# Shaping a minibinder for a bacterial heme NO-binding domain protein

Target, a bacterial heme NO-binding domain-containing protein: MKGIIFTEFLNFVSELYGEDTVDDMLEESALASGGAYTSVGSYPHEEFHSLCQALEHQTQTPVRRILHDFGIRLSVTFVQKYAAFFCRCSHYFDFIESIEDYIHKEVRKLYPDAELPSFKICERTTERLVVEYTSPRRLCALAEGLFEGTALYFDKKVLVQSETCRSEDKTVRFTIDLI

Starting minibinder: QSFREIAEDLLEILRDARREIREGDDHDEDEEEFIEALIALAEAAIEKADDEDGPEFYSKVMGALIFYLMLYLVLHD

Here is the predicted structure of the unmutated complex.
Amino acid sequence: MKGIIFTEFLNFVSELYGEDTVDDMLEESALASGGAYTSVGSYPHEEFHSLCQALEHQTQTPVRRILHDFGIRLSVTFVQKYAAFFCRCSHYFDFIESIEDYIHKEVRKLYPDAELPSFKICERTTERLVVEYTSPRRLCALAEGLFEGTALYFDKKVLVQSETCRSEDKTVRFTIDLI
Amino acid sequence: QSFREIAEDLLEILRDARREIREGDDHDEDEEEFIEALIALAEAAIEKADDEDGPEFYSKVMGALIFYLMLYLVLHD
């Protein structure tokens, strides 16, 4: 797992719960890294899981809620840093649909045989977007937060739900409802 | 911060990701090809930054790339 996920998670915990909670979380987690993360480093996913379990113990907040809220925080950080690339004049659903067109089509112009993670629009109505993404079933609550936090930049409030598709085990289905 | 500078920052993140994939014990050719493709998009955006219509088109491409990369970072090991 990329060190930026860890450094942003520590910042998130400090902002939400304070530095004492960061220290208590790190002490409880007994990490091989000792909690000394760099954004450019790489660290075991098990350390991130241990941090989340320790934070749940310290705060009495379920890991699923911690991950969801962190996903919102992480998306806000990235979208604000790269705000020049996010056109607010576009509808949020148009932005999400454009990912398939811009990434898959533009990549295929450069690498005709490229194997890309599946990103598929399955349904769109005025109030609902359904997206399937082919990946390992990890951190789905964090990804729900990414969709929700990005929607806020487009002035949309959404309910995001994820479920695993039975047919391939590696496909996650995200249902995004305007609220 | 300029379009070029922002695109160059993202390119460094992608190149770091490529380095880790290449140095990993369980090198995945499909994952490397995916990151190479994203690097090529970022490089094309930087090359076209001074073209009359380049910044508008490639800004949309880069926005899509950033969100896709966020999903990749959280849904992949």

Every structure and binding outcome here is computed, not measured.

## Helix 3 and the tail

Problem: Binder M62 rests against target F85. Suppose M62→E is introduced. What happens to binding?

Solution: It probably weakens, so the starting sequence remains the working design. The complex cannot be modelled reliably, perhaps because a charge suits an aromatic neighbour poorly.

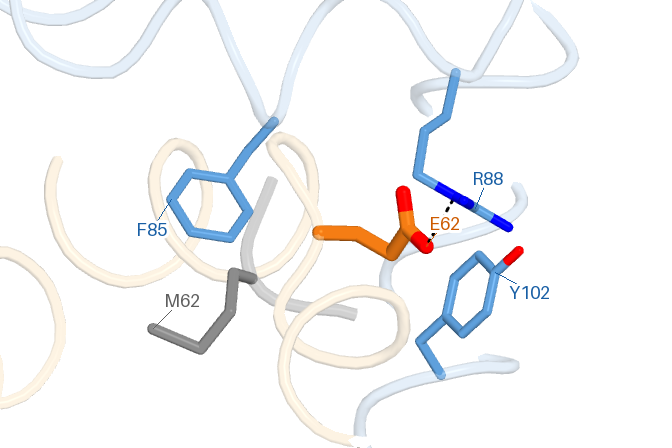
M62→E near target F85, R88 and Y102, with the old side chain gray, the new one orange and target residues blue. Throughout, dashed lines are the polar contacts of just the one model drawn; the text goes by what most predictions agree on, which may be fewer bonds.

Problem: Binder G63 grazes target F85, F86 and F95, M70 meets F78 and L146, and D77 forms a salt bridge with R138. In the model, do G63→A, M70→Y and D77→W tighten or loosen the complex?

Solution: They tighten it, and all three enter the working design. A63 sits against F85 and F86, Y70 keeps F78, and W77 trades the salt bridge for M1, H45 and L139. Extra nonpolar contact may help, but no single substitution can take credit.

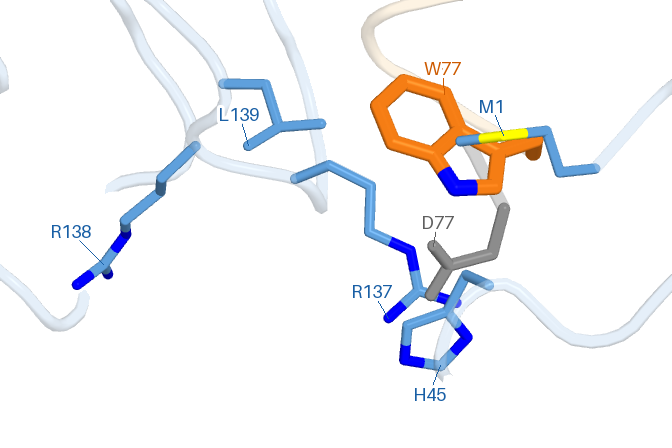
D77→W with target M1, H45, R137, R138 and L139.

Problem: Binder E56 forms a salt bridge with target R88. Is E56→K harmful or helpful?

Solution: Neither, the prediction suggests, and E56 stays. Lysine hardly reaches R88, so the bridge seems dispensable.

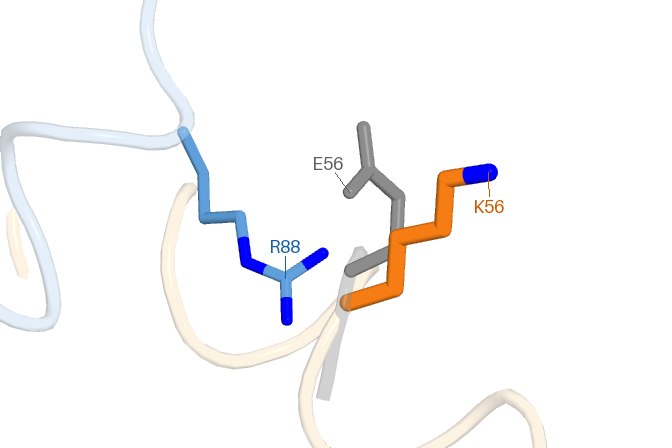
E56→K beside target R88.

## Nonpolar contacts across the helices

Problem: Binder F3 touches target F85, L41 meets E106, V107 and L110, and A63 meets F85 and F86. If I introduce F3→P, L41→N and A63→L, does binding go down?

Solution: Yes, predicted binding drops sharply, and the set is discarded. No dependable structure emerges. Lost aromatic contact, added polarity or crowding could each contribute.

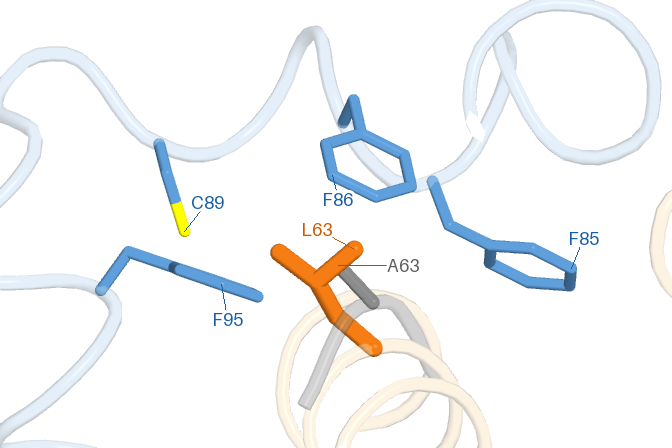
A63→L among target F85, F86, C89 and F95.

Problem: Binder A63 nestles against target F85 and F86. Suppose A63→D is made alone. How does binding respond?

Solution: It likely weakens greatly, so alanine stays. The binder's placement becomes uncertain, plausibly because aspartate brings bulk and charge into a snug, greasy space.

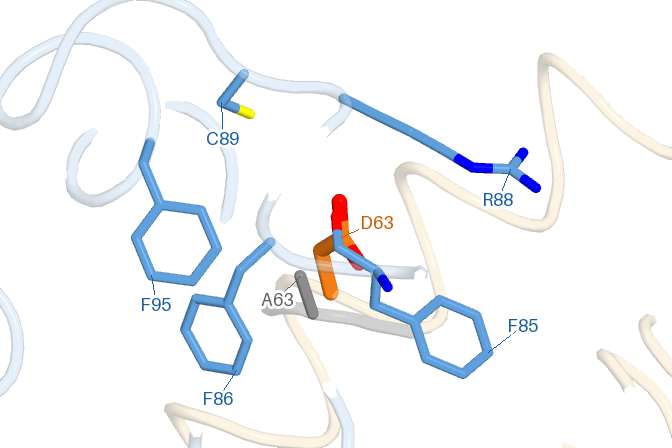
A63→D with target F85, F86, R88, C89 and F95.

Problem: Binder L10 contacts target Y82, I66 meets F78, Y82, F85 and F86, and L73 touches K2. Do L10→R, I66→M and L73→V tighten or loosen the modelled complex?

Solution: They loosen it greatly and are dropped. With no trustworthy structure, disturbed packing around the aromatic rings is only a guess.

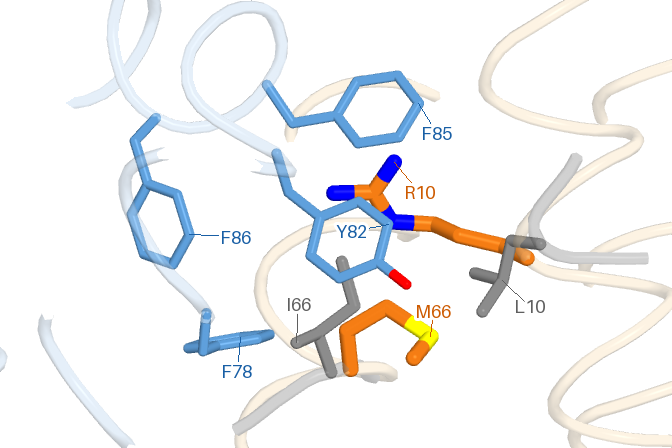
I66→M and L10→R near target F78, Y82, F85 and F86.

Problem: Binder L41 touches target E106, V107 and L110, A64 touches I99 and Y102, and L75 lies against Y133, S135, L139 and A143. Are L41→I, A64→F and L75→K harmful or helpful?

Solution: Very harmful, by prediction, and none is kept. The model finds no convincing arrangement. A ring may crowd position 64, or a charge may be costly at 75.

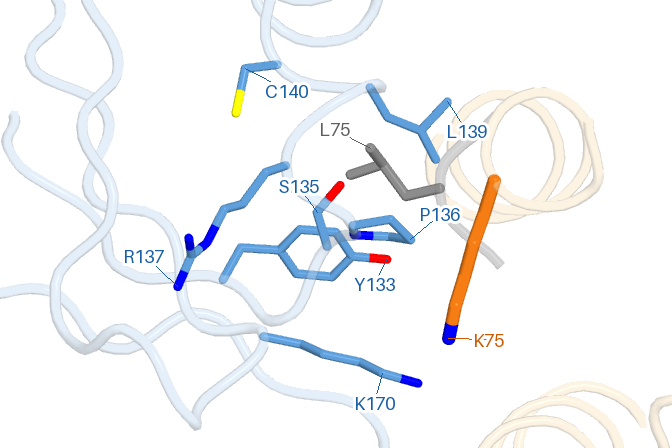
L75→K near target Y133, S135, R137 and L139.

## Helices 1 and 2

Problem: Binder E20 lies against target V40 and G41. If I introduce E20→Q, does binding fall?

Solution: No, it holds steady in the model, and E20 stays. Glutamine still touches V40, suggesting the charge matters little.

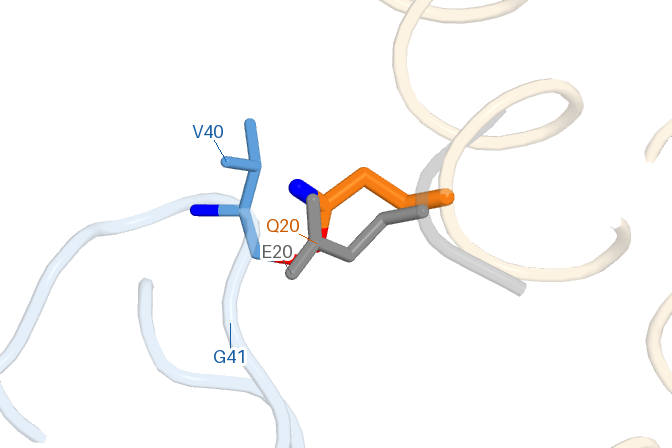
E20→Q beside target V40 and G41.

Problem: Binder F34 leans on target L116. Suppose F34→W is introduced. What becomes of binding?

Solution: Probably little changes, and F34 stays. Tryptophan adds P117, but binder A40 and L41 lose target L110, possibly offsetting the gain.

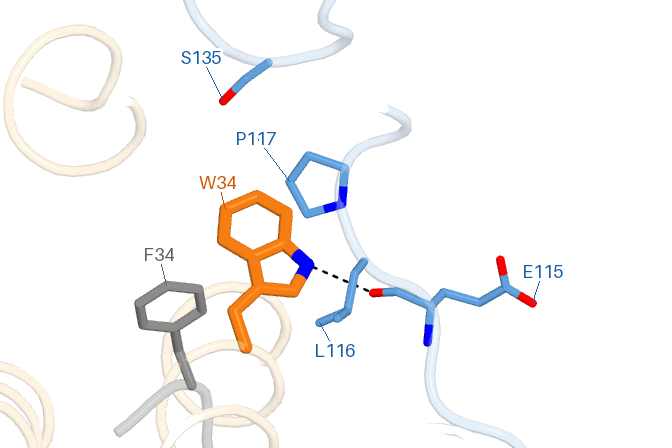
F34→W near target L116 and P117.

## Along helix 3

Problem: Binder A63 adjoins target F85 and F86. In the model, does A63→V tighten or loosen the complex?

Solution: It loosens it greatly and is rejected. Valine also reaches F95, but binder L10 loses target Y82. Since aspartate fares badly too, the space may fit little beyond a methyl group. Valine also favors helices less than alanine does.

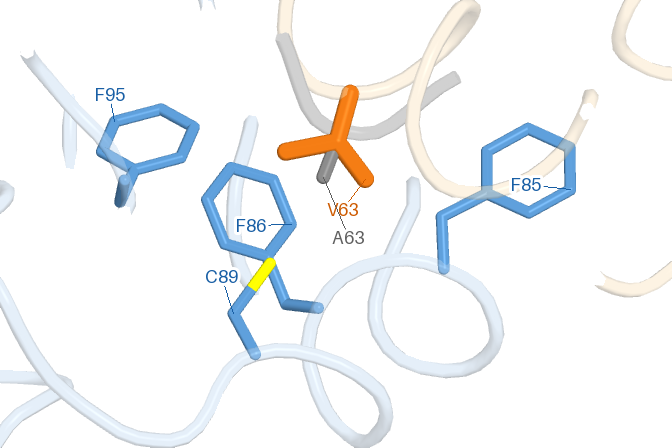
A63→V among target F85, F86, C89 and F95.

Problem: Binder F57 contacts target Y102 and E106. Is F57→H harmful or helpful?

Solution: Neither, according to the model, so F57 stays. Histidine keeps Y102, where a smaller, more polar ring seems sufficient.

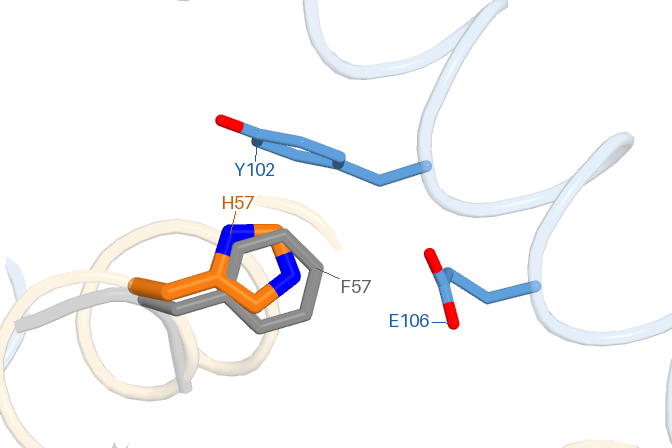
F57→H beside target Y102 and E106.

Problem: Binder S59 touches target F85 and R88, I66 meets F78, Y82, F85 and F86, and H76 hydrogen-bonds to Y133 and the T134 backbone. If I introduce S59→I, I66→A and H76→S, does binding go down?

Solution: Yes, it is predicted to plunge, and the set is dropped. I59 keeps F85, A66 keeps only Y82, and S76 loses histidine's contacts, its backbone bonding to R137 instead. Lost packing and hydrogen bonds may both contribute.

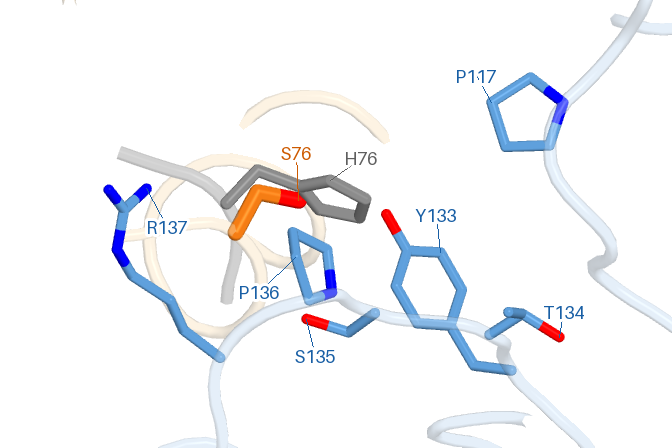
H76→S near target P117, Y133, T134 and R137.

## Around target V40, F85, I99 and Y111

Problem: Binder D16 just brushes target V40. Suppose D16→E is introduced. What happens to binding?

Solution: It likely improves, and E16 joins the working design. Glutamate settles against V40, presumably because its extra methylene adds reach with the same charge.

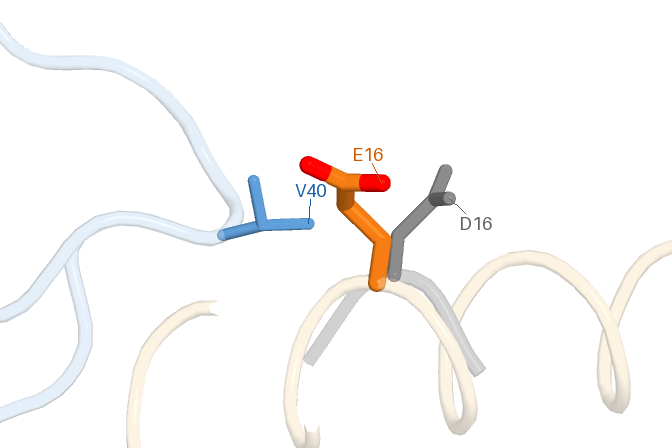
D16→E beside target V40.

Problem: Binder A63 still meets target F85 and F86. With E16 present, does A63→V tighten or loosen the modelled complex?

Solution: It again loosens it greatly, so alanine stays. Valine adds F95 while binder E56 and K60 lose target R88, consistent with extra bulk nudging the helix.

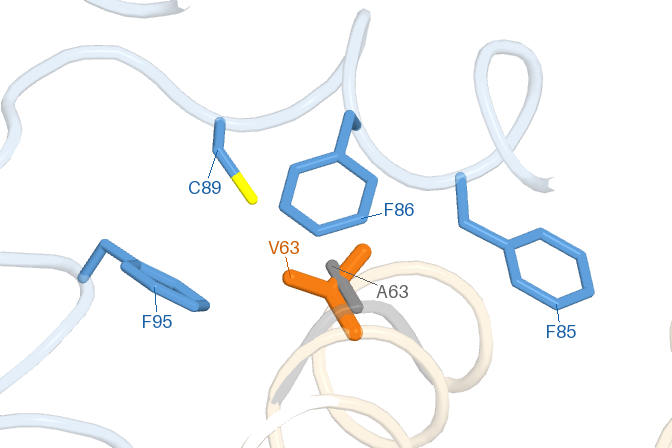
A63→V with target F85, F86, C89 and F95.

Problem: Binder A17 skims target K2 and V40, E56 pairs with R88, and A64 touches I99. Are A17→S, E56→D and A64→S harmful or helpful?

Solution: Neither, as modelled, and they are not kept. S17 skims K2, D56 preserves the salt bridge, and S64 meets I99 and Y102. These modest size changes seem tolerated together.

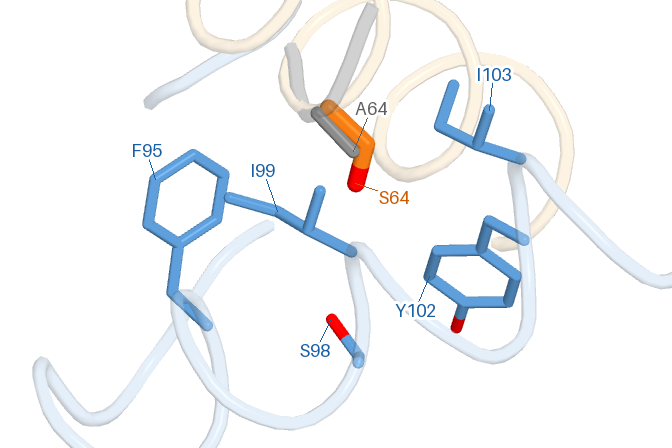
A64→S near target I99, Y102 and I103.

Problem: Binder E36 rests on target Y111. If I introduce E36→S, does binding drop?

Solution: No, predicted binding rises, and S36 enters the working design. Serine still touches Y111 while contacts elsewhere shuffle, and none clearly explains the gain.

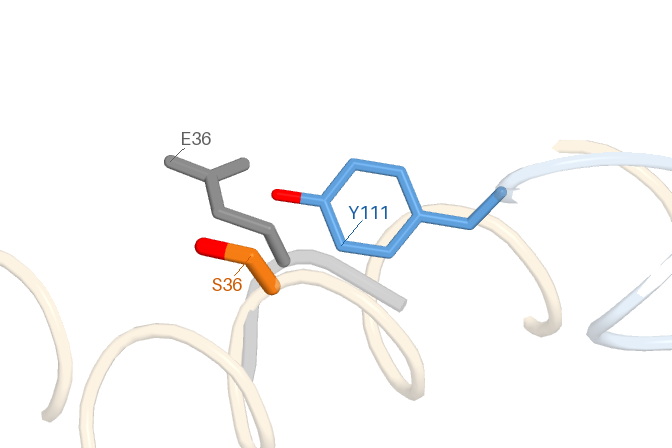
E36→S beside target Y111.

Problem: Binder E31 forms a salt bridge with target K2, A64 meets I99 and Y102, and L75 meets Y133, S135, A143 and F174. Suppose E31→M, A64→L and L75→E are introduced. How does binding fare?

Solution: It probably weakens greatly, and all are dropped. M31 finds no stable partner, L64 shifts to F95, S98 and I103, and E75 hydrogen-bonds to S135 but loses A143 and F174. Both sets pairing bulk at 64 with charge at 75 fare badly, though neither isolates a cause.

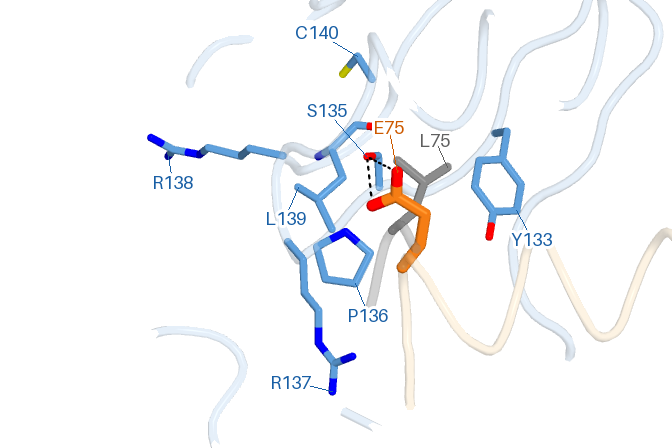
L75→E near target Y133, S135 and L139.

## What this target wants

The best design carries D16→E, E36→S, G63→A, M70→Y and D77→W, and is predicted to bind far better than the start.

Final sequence: QSFREIAEDLLEILREARREIREGDDHDEDEEEFISALIALAEAAIEKADDEDGPEFYSKVMAALIFYLYLYLVLHW

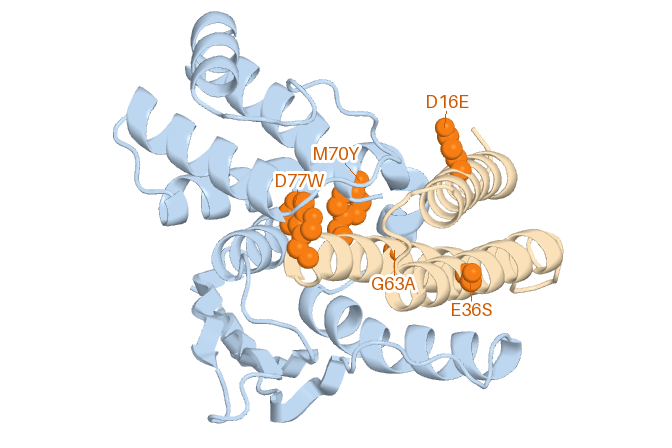
The final complex, with the target pale blue, the binder pale orange and side chains that differ from the start as orange spheres.

The predictions favor a largely nonpolar face on binder helix 3. M62, A63, I66 and Y70 cover the target's patch of F78, Y82, F85 and F86. Binder F67, Y68, L71, V74 and L75 extend that face across target I99, F119, Y133, L146 and F147, though these five were never varied singly. In the tail, H76 hydrogen-bonds to target Y133, and W77 lies among I5, F6, H45, F48 and L139.

On the flanking helices, the models prefer glutamate at binder 16, against target V40, and serine at 36, against Y111. Binder positions 20, 34, 56 and 57 each tolerate the substitutions tried.

The clearest predicted things to avoid are a negative charge at binder 62 and anything larger than alanine at 63. Evidence from combined substitutions also cautions against bulk at 64, charge at 75 and trimming I66 or H76.